# Fitting a nanobody to NapF

A surface built mostly of loops, with exposed backbone and many polar side chains, is already well served by water. A binder must replace the hydrogen bonds it displaces and find nonpolar surface to bury. This is the problem posed by our site on the ferredoxin-type protein NapF from Alphaproteobacteria.

The target, possibly one domain of the protein: MTTQHSRRNFLRGQLSRPEAPLMRPPGAQARFSQLCTGCGDCLRACPEAILIRQPDAPEPALPLVDFSQGACTFCGACAEACETGALRPEAVPDWPWTATITDTCLSLVGISCRACEDACEPRAIRFRLMTGGRAAPTLDPAQCTGCGECAITCPAGAVSFEQRESLTEAVR

The starting nanobody: EVKLVESGGGLVQPGGSLRLSCAASGSISRFLAIGWYRQTPGKQRDLVADITNDGELYYGDSVKGRFTISRDNTKNTVYLQMNSLKPEDTAVYYCYGENRSYNFYWGQGTQVTVSS

Predicted structure:
């Protein structure tokens, strides 16, 4: 089945509107939208209940990870439940998403907050002091597992996710 | 942001052949999959053929055995060789790429008309 971009984006004449990343569950393969039937088995299998159906998508709405409800433990239950091969258990460790801390971080405007550093078990997040009582968060993508714990704990919603595309391409 | 530009469409008789090309403005190795959809008026786009980043090939049932997809990574170009064309193959053919964020990039399309 073919997944189409939103018709409204096409009809608006927007020349190059960036699409939000579609954070498919761990184990996701190329051709995910052709392989996935939208059956929902992965949503039911996830013990952390972090999988949702893509909002505002044509039916069937396909699964996404939503870290607002919890973090990923990389247990692979979602991929084990998948019968079409859209998710594969052997690819679960190849999770390509890492966190990015955005400009809405409270510490950047002088409000004391280290919640994400405290929650980050791999210790990928550090804060560097700045003038005016501010501190700038930094994240080391080599240490980040992409688990989403920092997103849950952030009171300002200042955590987003992106892929380490440049590092992967440099190795190739 | 990568641009995809199709070429090679046109009018052809039944049983004839065409070769479509899709030139990418950036590296096609960055896509999880790259290939071709087609669309007839009033219908949704149908996947015709693609190649994954691992080199796996897919062909839709209606084109298998008649169409061949290939790529040249050094030229950032994907090709669709279409043989034994039928009137049912008449459509706008779109190059597409699925990036590593699972979003789709689309070309502007090239018309293929098989007249009879």
């Amino acid at each position: 089945m073919t997944t189409q971009h939103s018709r409204r984006n096409f009809l608006r004449g927007q020349l190059s509107r960036p699409e939000a990343p579609l954070m498919r569950p761990p184990g996701a393969q190329a051709r995910f939208s052709q392989l996935c039937t939208g059956c929902g088995d992965c949503l039911r299998a996830c013990p952390e209940a972090i999988l949702i159906r893509q909002p505002d998508a044509p039916e069937p709405a396909l699964p996404l990870v939503d870290f607002s409800q919890g973090a990923c433990t990389f247990c692979g239950a979602c991929a084990e439940a998948c019968e079409t091969g859209a998710l594969r258990p052997e690819a679960v460790p190849d999770w390509p998403w890492t966190a990015t801390i955005t400009d809405t971080c409270l510490s950047l405007v002088g409000i004391s907050c280290r919640a994400c550093e405290d929650a980050c078990e791999p210790r990928a997040i550090r804060f560097r002091l700045m003038t005016g009582g501010r501190a700038a968060p930094t994240l080391d993508p080599a240490q980040c597992t992409g688990c989403g714990e920092c997103a849950i704990t952030c009171p300002a919603g200042a955590v987003s996710f992106e892929q380490r595309e440049s590092l992967t391409e440099a190795v190739r | 942001e990568v641009k995809l530009v199709e070429s090679g469409g046109g009018l052809v008789q039944p049983g004839g052949s065409l070769r479509l090309s899709c030139a990418a403005s950036g590296s096609i190795s960055r896509f999880l999959a790259i290939g071709w959809y087609r669309q007839t008026p009033g219908k949704q786009r149908d996947l015709v053929a693609d190649i994954t980043n691992d080199g796996e090939l897919y062909y839709g049932d209606s084109v298998k055995g008649r169409f061949t997809i290939s790529r040249d990574n050094t030229k950032n170009t994907v090709y669709l060789q279409m043989n034994s064309l039928k009137p049912e193959d008449t459509a706008v053919y779109y190059c597409y790429g699925e990036n590593r964020s699972y979003n789709f990039y689309w070309g502007q399309g090239t018309q293929v008309t098989v007249s009879s």

Numbering is sequential along each chain, rather than by an antibody scheme. All structures here are models, and binding effects are computed from their interfaces, not measured.

At the start, binder D50 and E56 in CDR2 form salt bridges with target R31. CDR3 lies along the target between E19 and F32 and reaches target Q163, while framework Y37 and L47 meet target Q34. Every mutation is in the binder, and each variant is compared with the parent sequence, the best design so far.

## 1. T52G/Y58D

Following T52G/Y58D, the binder is predicted to bind much more weakly, and no reliable pose emerges. In the parent sequence, CDR2's T52 rests against target A30 and R31, and Y58 grazes R31. Glycine removes a contacting side chain, and a further acid near the arginine evidently does not rescue the pair.

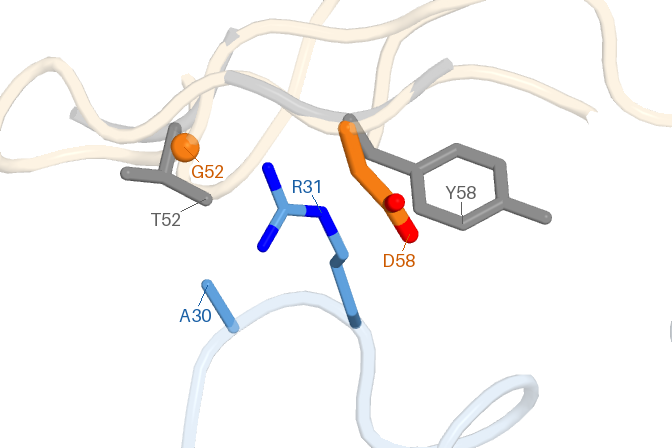
T52G/Y58D laid onto the parent pose near target A30 and R31, with old side chains gray, new ones orange and target residues blue. Here and below, any dashes link polar atoms that lie close in one sampled model; the text counts only contacts that most of the models share.

## 2. L57Y/R100H

It would seem that L57Y/R100H leaves predicted affinity far lower, with the binder's placement uncertain. L57 in CDR2 only brushes target R31, while R100 in CDR3 has a backbone hydrogen bond to target Q163. Histidine could in principle keep that bond, so these contacts do not explain the loss.

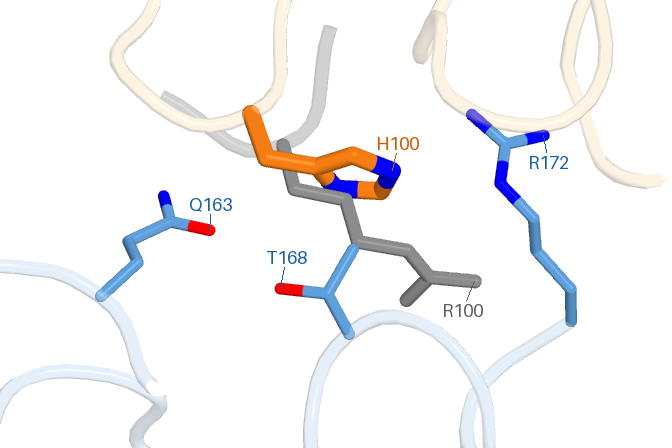
R100H with target Q163, T168 and R172.

## 3. S29N/A33L

Note on S29N/A33L: predicted binding goes up. In CDR1, A33 hardly reaches target R31, whereas leucine lies against it, plausibly covering the hydrocarbon part of the arginine. N29 gains only a glancing contact with target E169. As the pose shifts, binder E98 trades its hydrogen bond to the target R31 backbone for one to S33, and binder Y102 bonds to the target Q29 backbone. Both mutations enter the parent sequence.

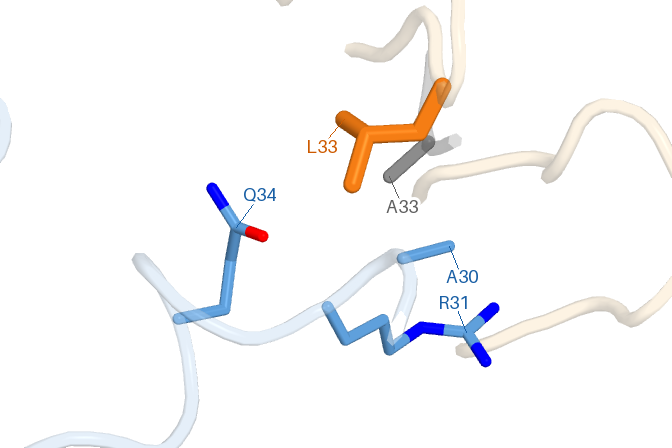
A33L with target A30, R31 and Q34.

## 4. L32Y/R100K

Following L32Y/R100K, modelled binding is far weaker and has no dependable geometry. In the parent sequence, L32 in CDR1 sits against target A30, and R100 now has a salt bridge with target E169. Tyrosine may crowd the former contact, or lysine may lack arginine's reach. Keeping the positive charge is not enough here.

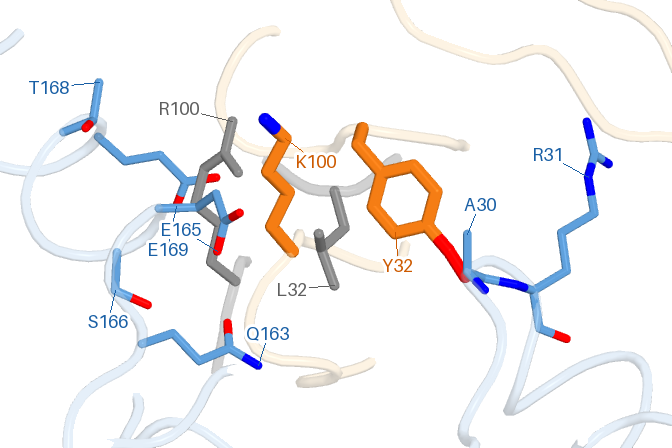
L32Y/R100K with target residues including A30, Q163 and E169.

## 5. R100I/N103D

R100I/N103D appears to leave computed affinity much lower, without a settled pose. Isoleucine cannot make R100's salt bridge to target E169. N103, also in CDR3, skims target E19 through L22, where aspartate could be repelled by the glutamate. Either might be responsible.

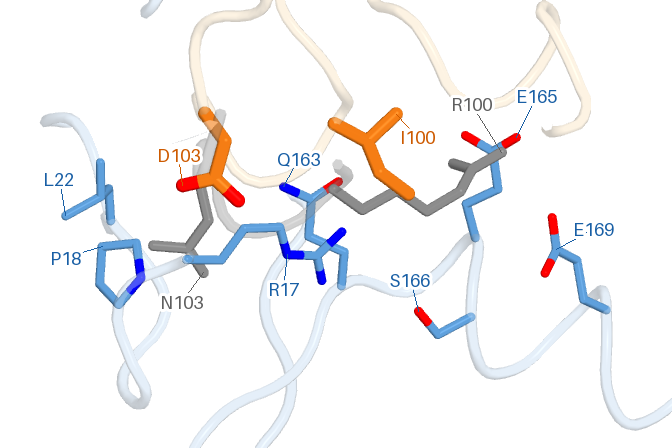
R100I/N103D with target residues including L22, Q163 and E169.

## 6. L32Q/T52I

Note on L32Q/T52I: modelled binding goes up. The pose moves, but the partners remain: Q32 meets target A30, and I52 meets target A30 and R31. Isoleucine keeps threonine's branching while replacing its hydroxyl with hydrocarbon, which may cover this patch better, although the pair shares the credit. Both mutations are carried forward.

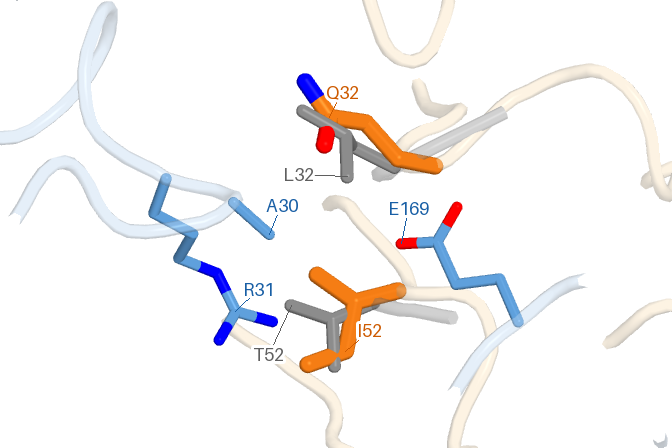
L32Q/T52I with target A30, R31 and E169.

## 7. D50L/Y96G

Following D50L/Y96G, the binder is expected to bind far more weakly and cannot be placed with confidence. Leucine cannot form D50's salt bridge with target R31, and glycine cannot form the hydrogen bond from Y96, at the base of CDR3, to target Q34. Both target residues probably lose a useful polar partner.

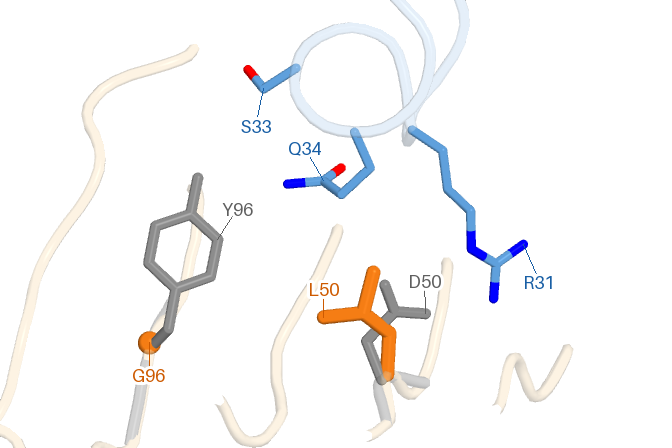
D50L/Y96G laid onto the parent pose near target R31, S33 and Q34.

## 8. N53S/R100Y

It would seem that N53S/R100Y leaves predicted affinity higher. Y100 keeps the backbone hydrogen bond to target Q163 and, in a shifted pose, lies against target Q163, T168 and V171, where arginine had leaned on E169. A broad ring may suit these uncharged neighbours. In CDR2, S53 gives up N53's backbone hydrogen bond to target R172 and finds no lasting partner. Both mutations join the parent sequence.

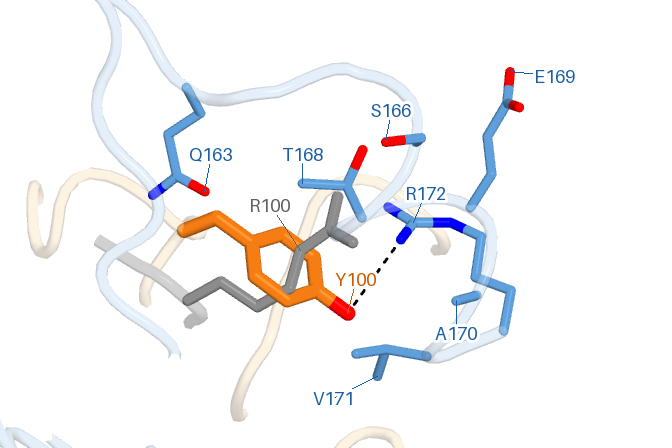
R100Y with target residues including Q163, T168, E169 and V171.

## 9. D50E/Y105I

Note on D50E/Y105I: computed binding drops sharply, and the pose becomes doubtful. Glutamate retains D50's charge, but its extra carbon may misalign the salt bridge with target R31. Isoleucine also removes the hydroxyl-bearing side chain of Y105, the CDR3 residue that hydrogen-bonds to target E19.

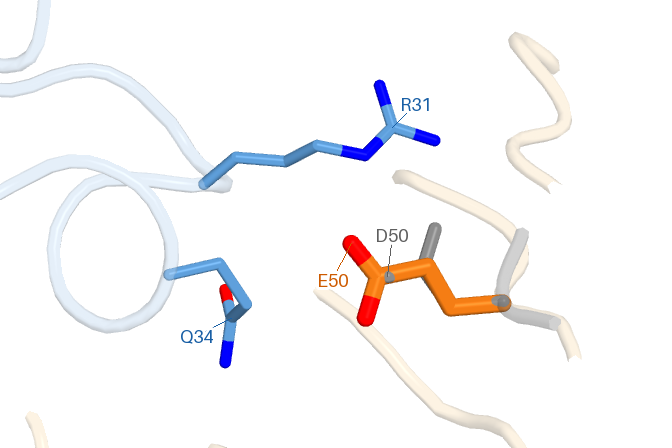
D50E laid onto the parent pose near target R31 and Q34.

## 10. L33M/F104I

Following L33M/F104I, predicted binding is weaker. M33 only grazes target R31 and Q34, so flexible methionine may fit less snugly than leucine. In CDR3, I104 loses phenylalanine's contact with target Q4 and H5 and just reaches target S33.

The pose shifts, and binder E98 exchanges target S33 for hydrogen bonds to the R31 and F32 backbone. Binder Y100 no longer rests on target Q163, and binder Y102 loses its bond to the target Q29 backbone.

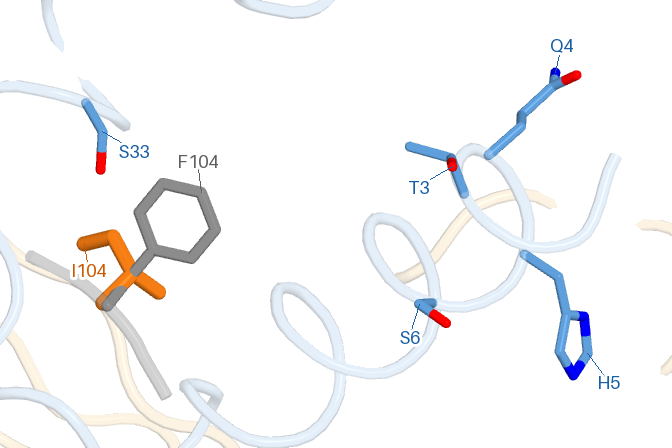
F104I with target residues including Q4, H5 and S33.

## 11. F31Y/L33F

F31Y/L33F seems to leave expected affinity far lower, with no convincing complex. Binder F31 in CDR1 has no persistent target contact, whereas L33 sits against target R31. A rigid ring may be too bulky at position 33, though an indirect effect of Y31 remains possible.

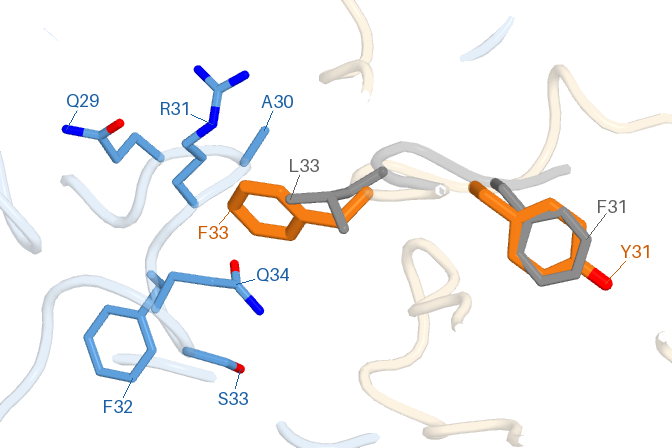
F31Y/L33F laid onto the parent pose near target Q29 through Q34.

## 12. Y58I/Y100N

Note on Y58I/Y100N: predicted binding falls steeply. This happens even though, in a shifted pose, I58 contacts target R31 more fully than tyrosine did and binder W106 gains target F10. N100 retains its contact and backbone bond with target Q163 but loses T168 and V171. That lost coverage is a plausible cause.

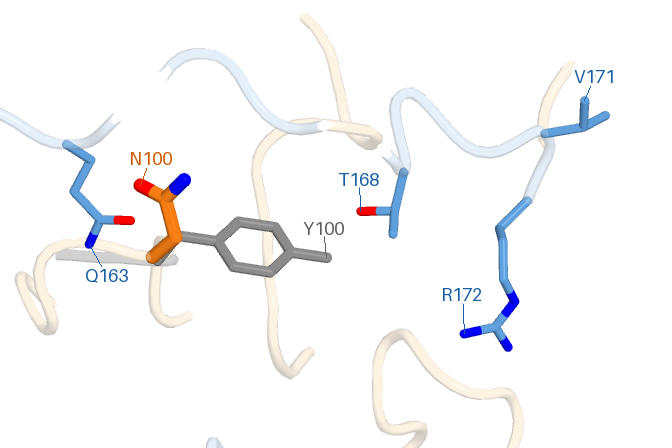
Y100N with target Q163, T168, V171 and R172.

## 13. N29L/R30S

Following N29L/R30S, the binder is predicted to bind about as strongly as before. Neither CDR1 position holds a steady target contact before or after, which probably explains the tolerance. The pose moves and binder Y100 eases off target Q163. The parent sequence stays unchanged.

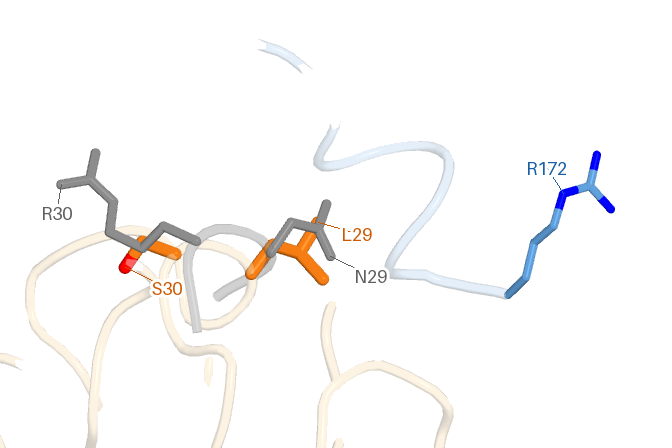
N29L/R30S with target R172.

## 14. Y100L/Y105L

It would seem that Y100L/Y105L leaves modelled affinity much lower and the pose unresolved. Leucine may be too small to span target Q163, T168 and V171 as Y100 does, and it cannot replace Y105's hydrogen bond to target E19.

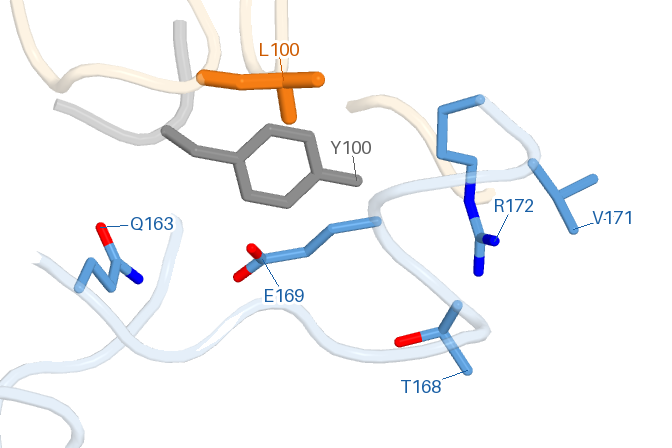
Y100L with target residues including Q163, T168 and V171.

## 15. L57Y/Y102L

Note on L57Y/Y102L: expected binding goes far down, and no trustworthy pose remains. Y102 in CDR3 lies against target R24 and F32 and hydrogen-bonds to the backbone of target A28 and Q29. Leucine offers neither ring nor hydroxyl. However, L57Y, at the fringe of target R31, also appears in variant 2, so it may share the blame.

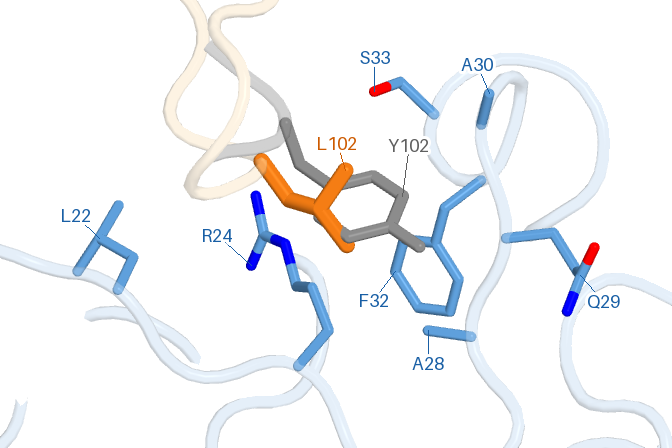
Y102L with target residues including R24, A28, Q29 and F32.

## 16. D50Y/F104H

Following D50Y/F104H, computed binding is much weaker, with no clear docking position. Tyrosine replaces the compact acid paired with target R31 by a large neutral ring. Histidine also makes position 104 more polar beside target Q4 and H5. Every replacement of D50 has accompanied a large predicted loss, though always with a second mutation.

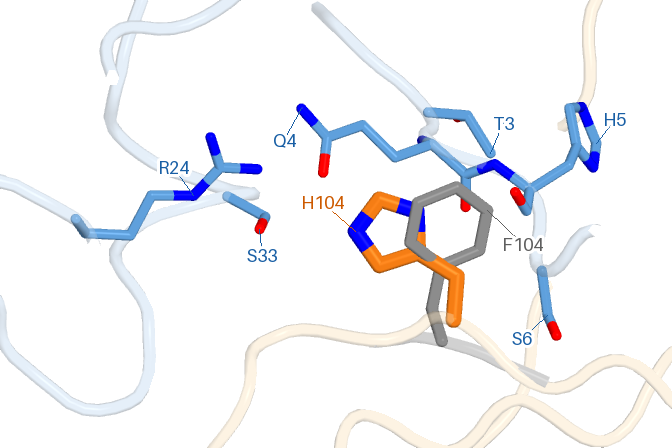
F104H laid onto the parent pose near target residues including Q4 and H5.

## 17. N103L/F104Q

N103L/F104Q appears to leave predicted affinity higher. L103 gives up asparagine's hydrogen bond to the target A20 backbone, keeps contact with target E19 and adds L22, a natural nonpolar partner. The pose shifts, and binder Y37 gains a hydrogen bond to target Q34.

Q104 leaves target Q4 and H5 and merely brushes S33. Those contacts thus look dispensable, which casts more suspicion on L33M in variant 10. Both mutations pass into the parent sequence.

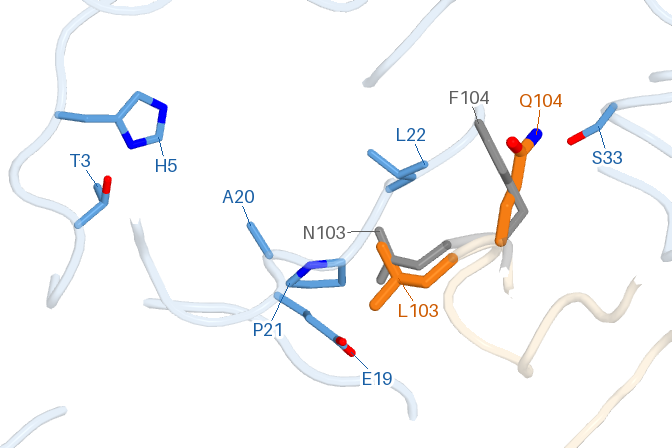
N103L/F104Q with target residues including H5, E19, L22 and S33.

## 18. E98D/S101A

Note on E98D/S101A: modelled binding goes down. In CDR3, E98 hydrogen-bonds to target S33 and Q34, while the shorter aspartate reaches only S33. A101 keeps serine's contact with target P21 and its backbone-to-backbone bond with target L22, though binder Y102 loses contact with L22. The shortened acid is the likelier cause.

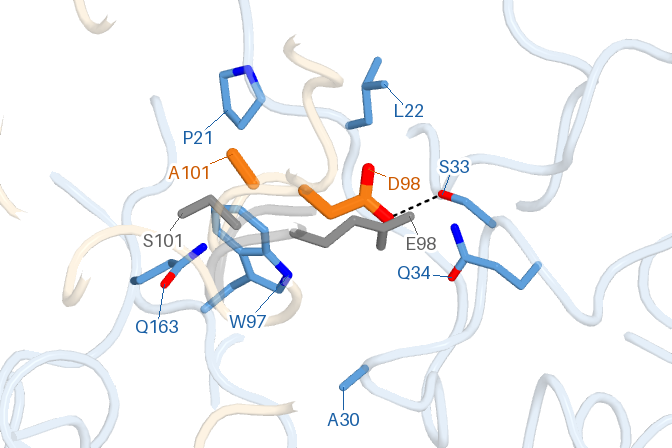
E98D/S101A with target residues including P21, L22, S33 and Q34.

## What this target wants

The best design is variant 17, which carries S29N/L32Q/A33L/T52I/N53S/R100Y/N103L/F104Q. It has a confidently modelled interface and is predicted to bind far better than the starting nanobody.

Its sequence: EVKLVESGGGLVQPGGSLRLSCAASGSINRFQLIGWYRQTPGKQRDLVADIISDGELYYGDSVKGRFTISRDNTKNTVYLQMNSLKPEDTAVYYCYGENYSYLQYWGQGTQVTVSS

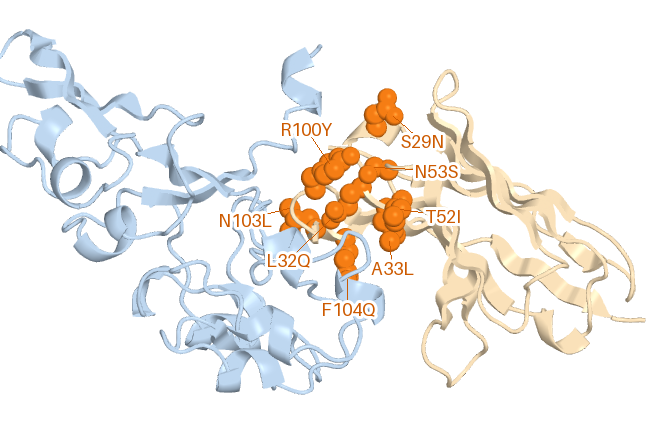
The final complex, with the target pale blue, the binder pale orange and side chains that differ from the start as orange spheres.

Because mutations come in pairs, preferences at single positions are inferences. Around target R31, the predictions favor both charge pairing and nonpolar cover: binder D50 and E56 supply the salt bridges, and L33 and I52 the branched hydrocarbon. Binder Q32 adjoins target A30. At target S33 and Q34, they favor the long acid E98, with binder Y37 and L47 also meeting Q34.

Further along CDR3, they favor tyrosine at 102 for its ring and hydroxyl, and leucine at 103 beside target L22. Binder Y100 and S101 hydrogen-bond through their backbones to target Q163 and L22, respectively. Tyrosine is preferred at 100, although its ring contacts are not evident in the final model.

The predictions argue against replacing D50, shortening E98, stripping the side chain from 52, placing rings at 32 or 33, or exchanging the tyrosines at 96, 100, 102 and 105 for smaller residues. Binder positions 29 and 30, which lack steady target contacts, appear freer to vary.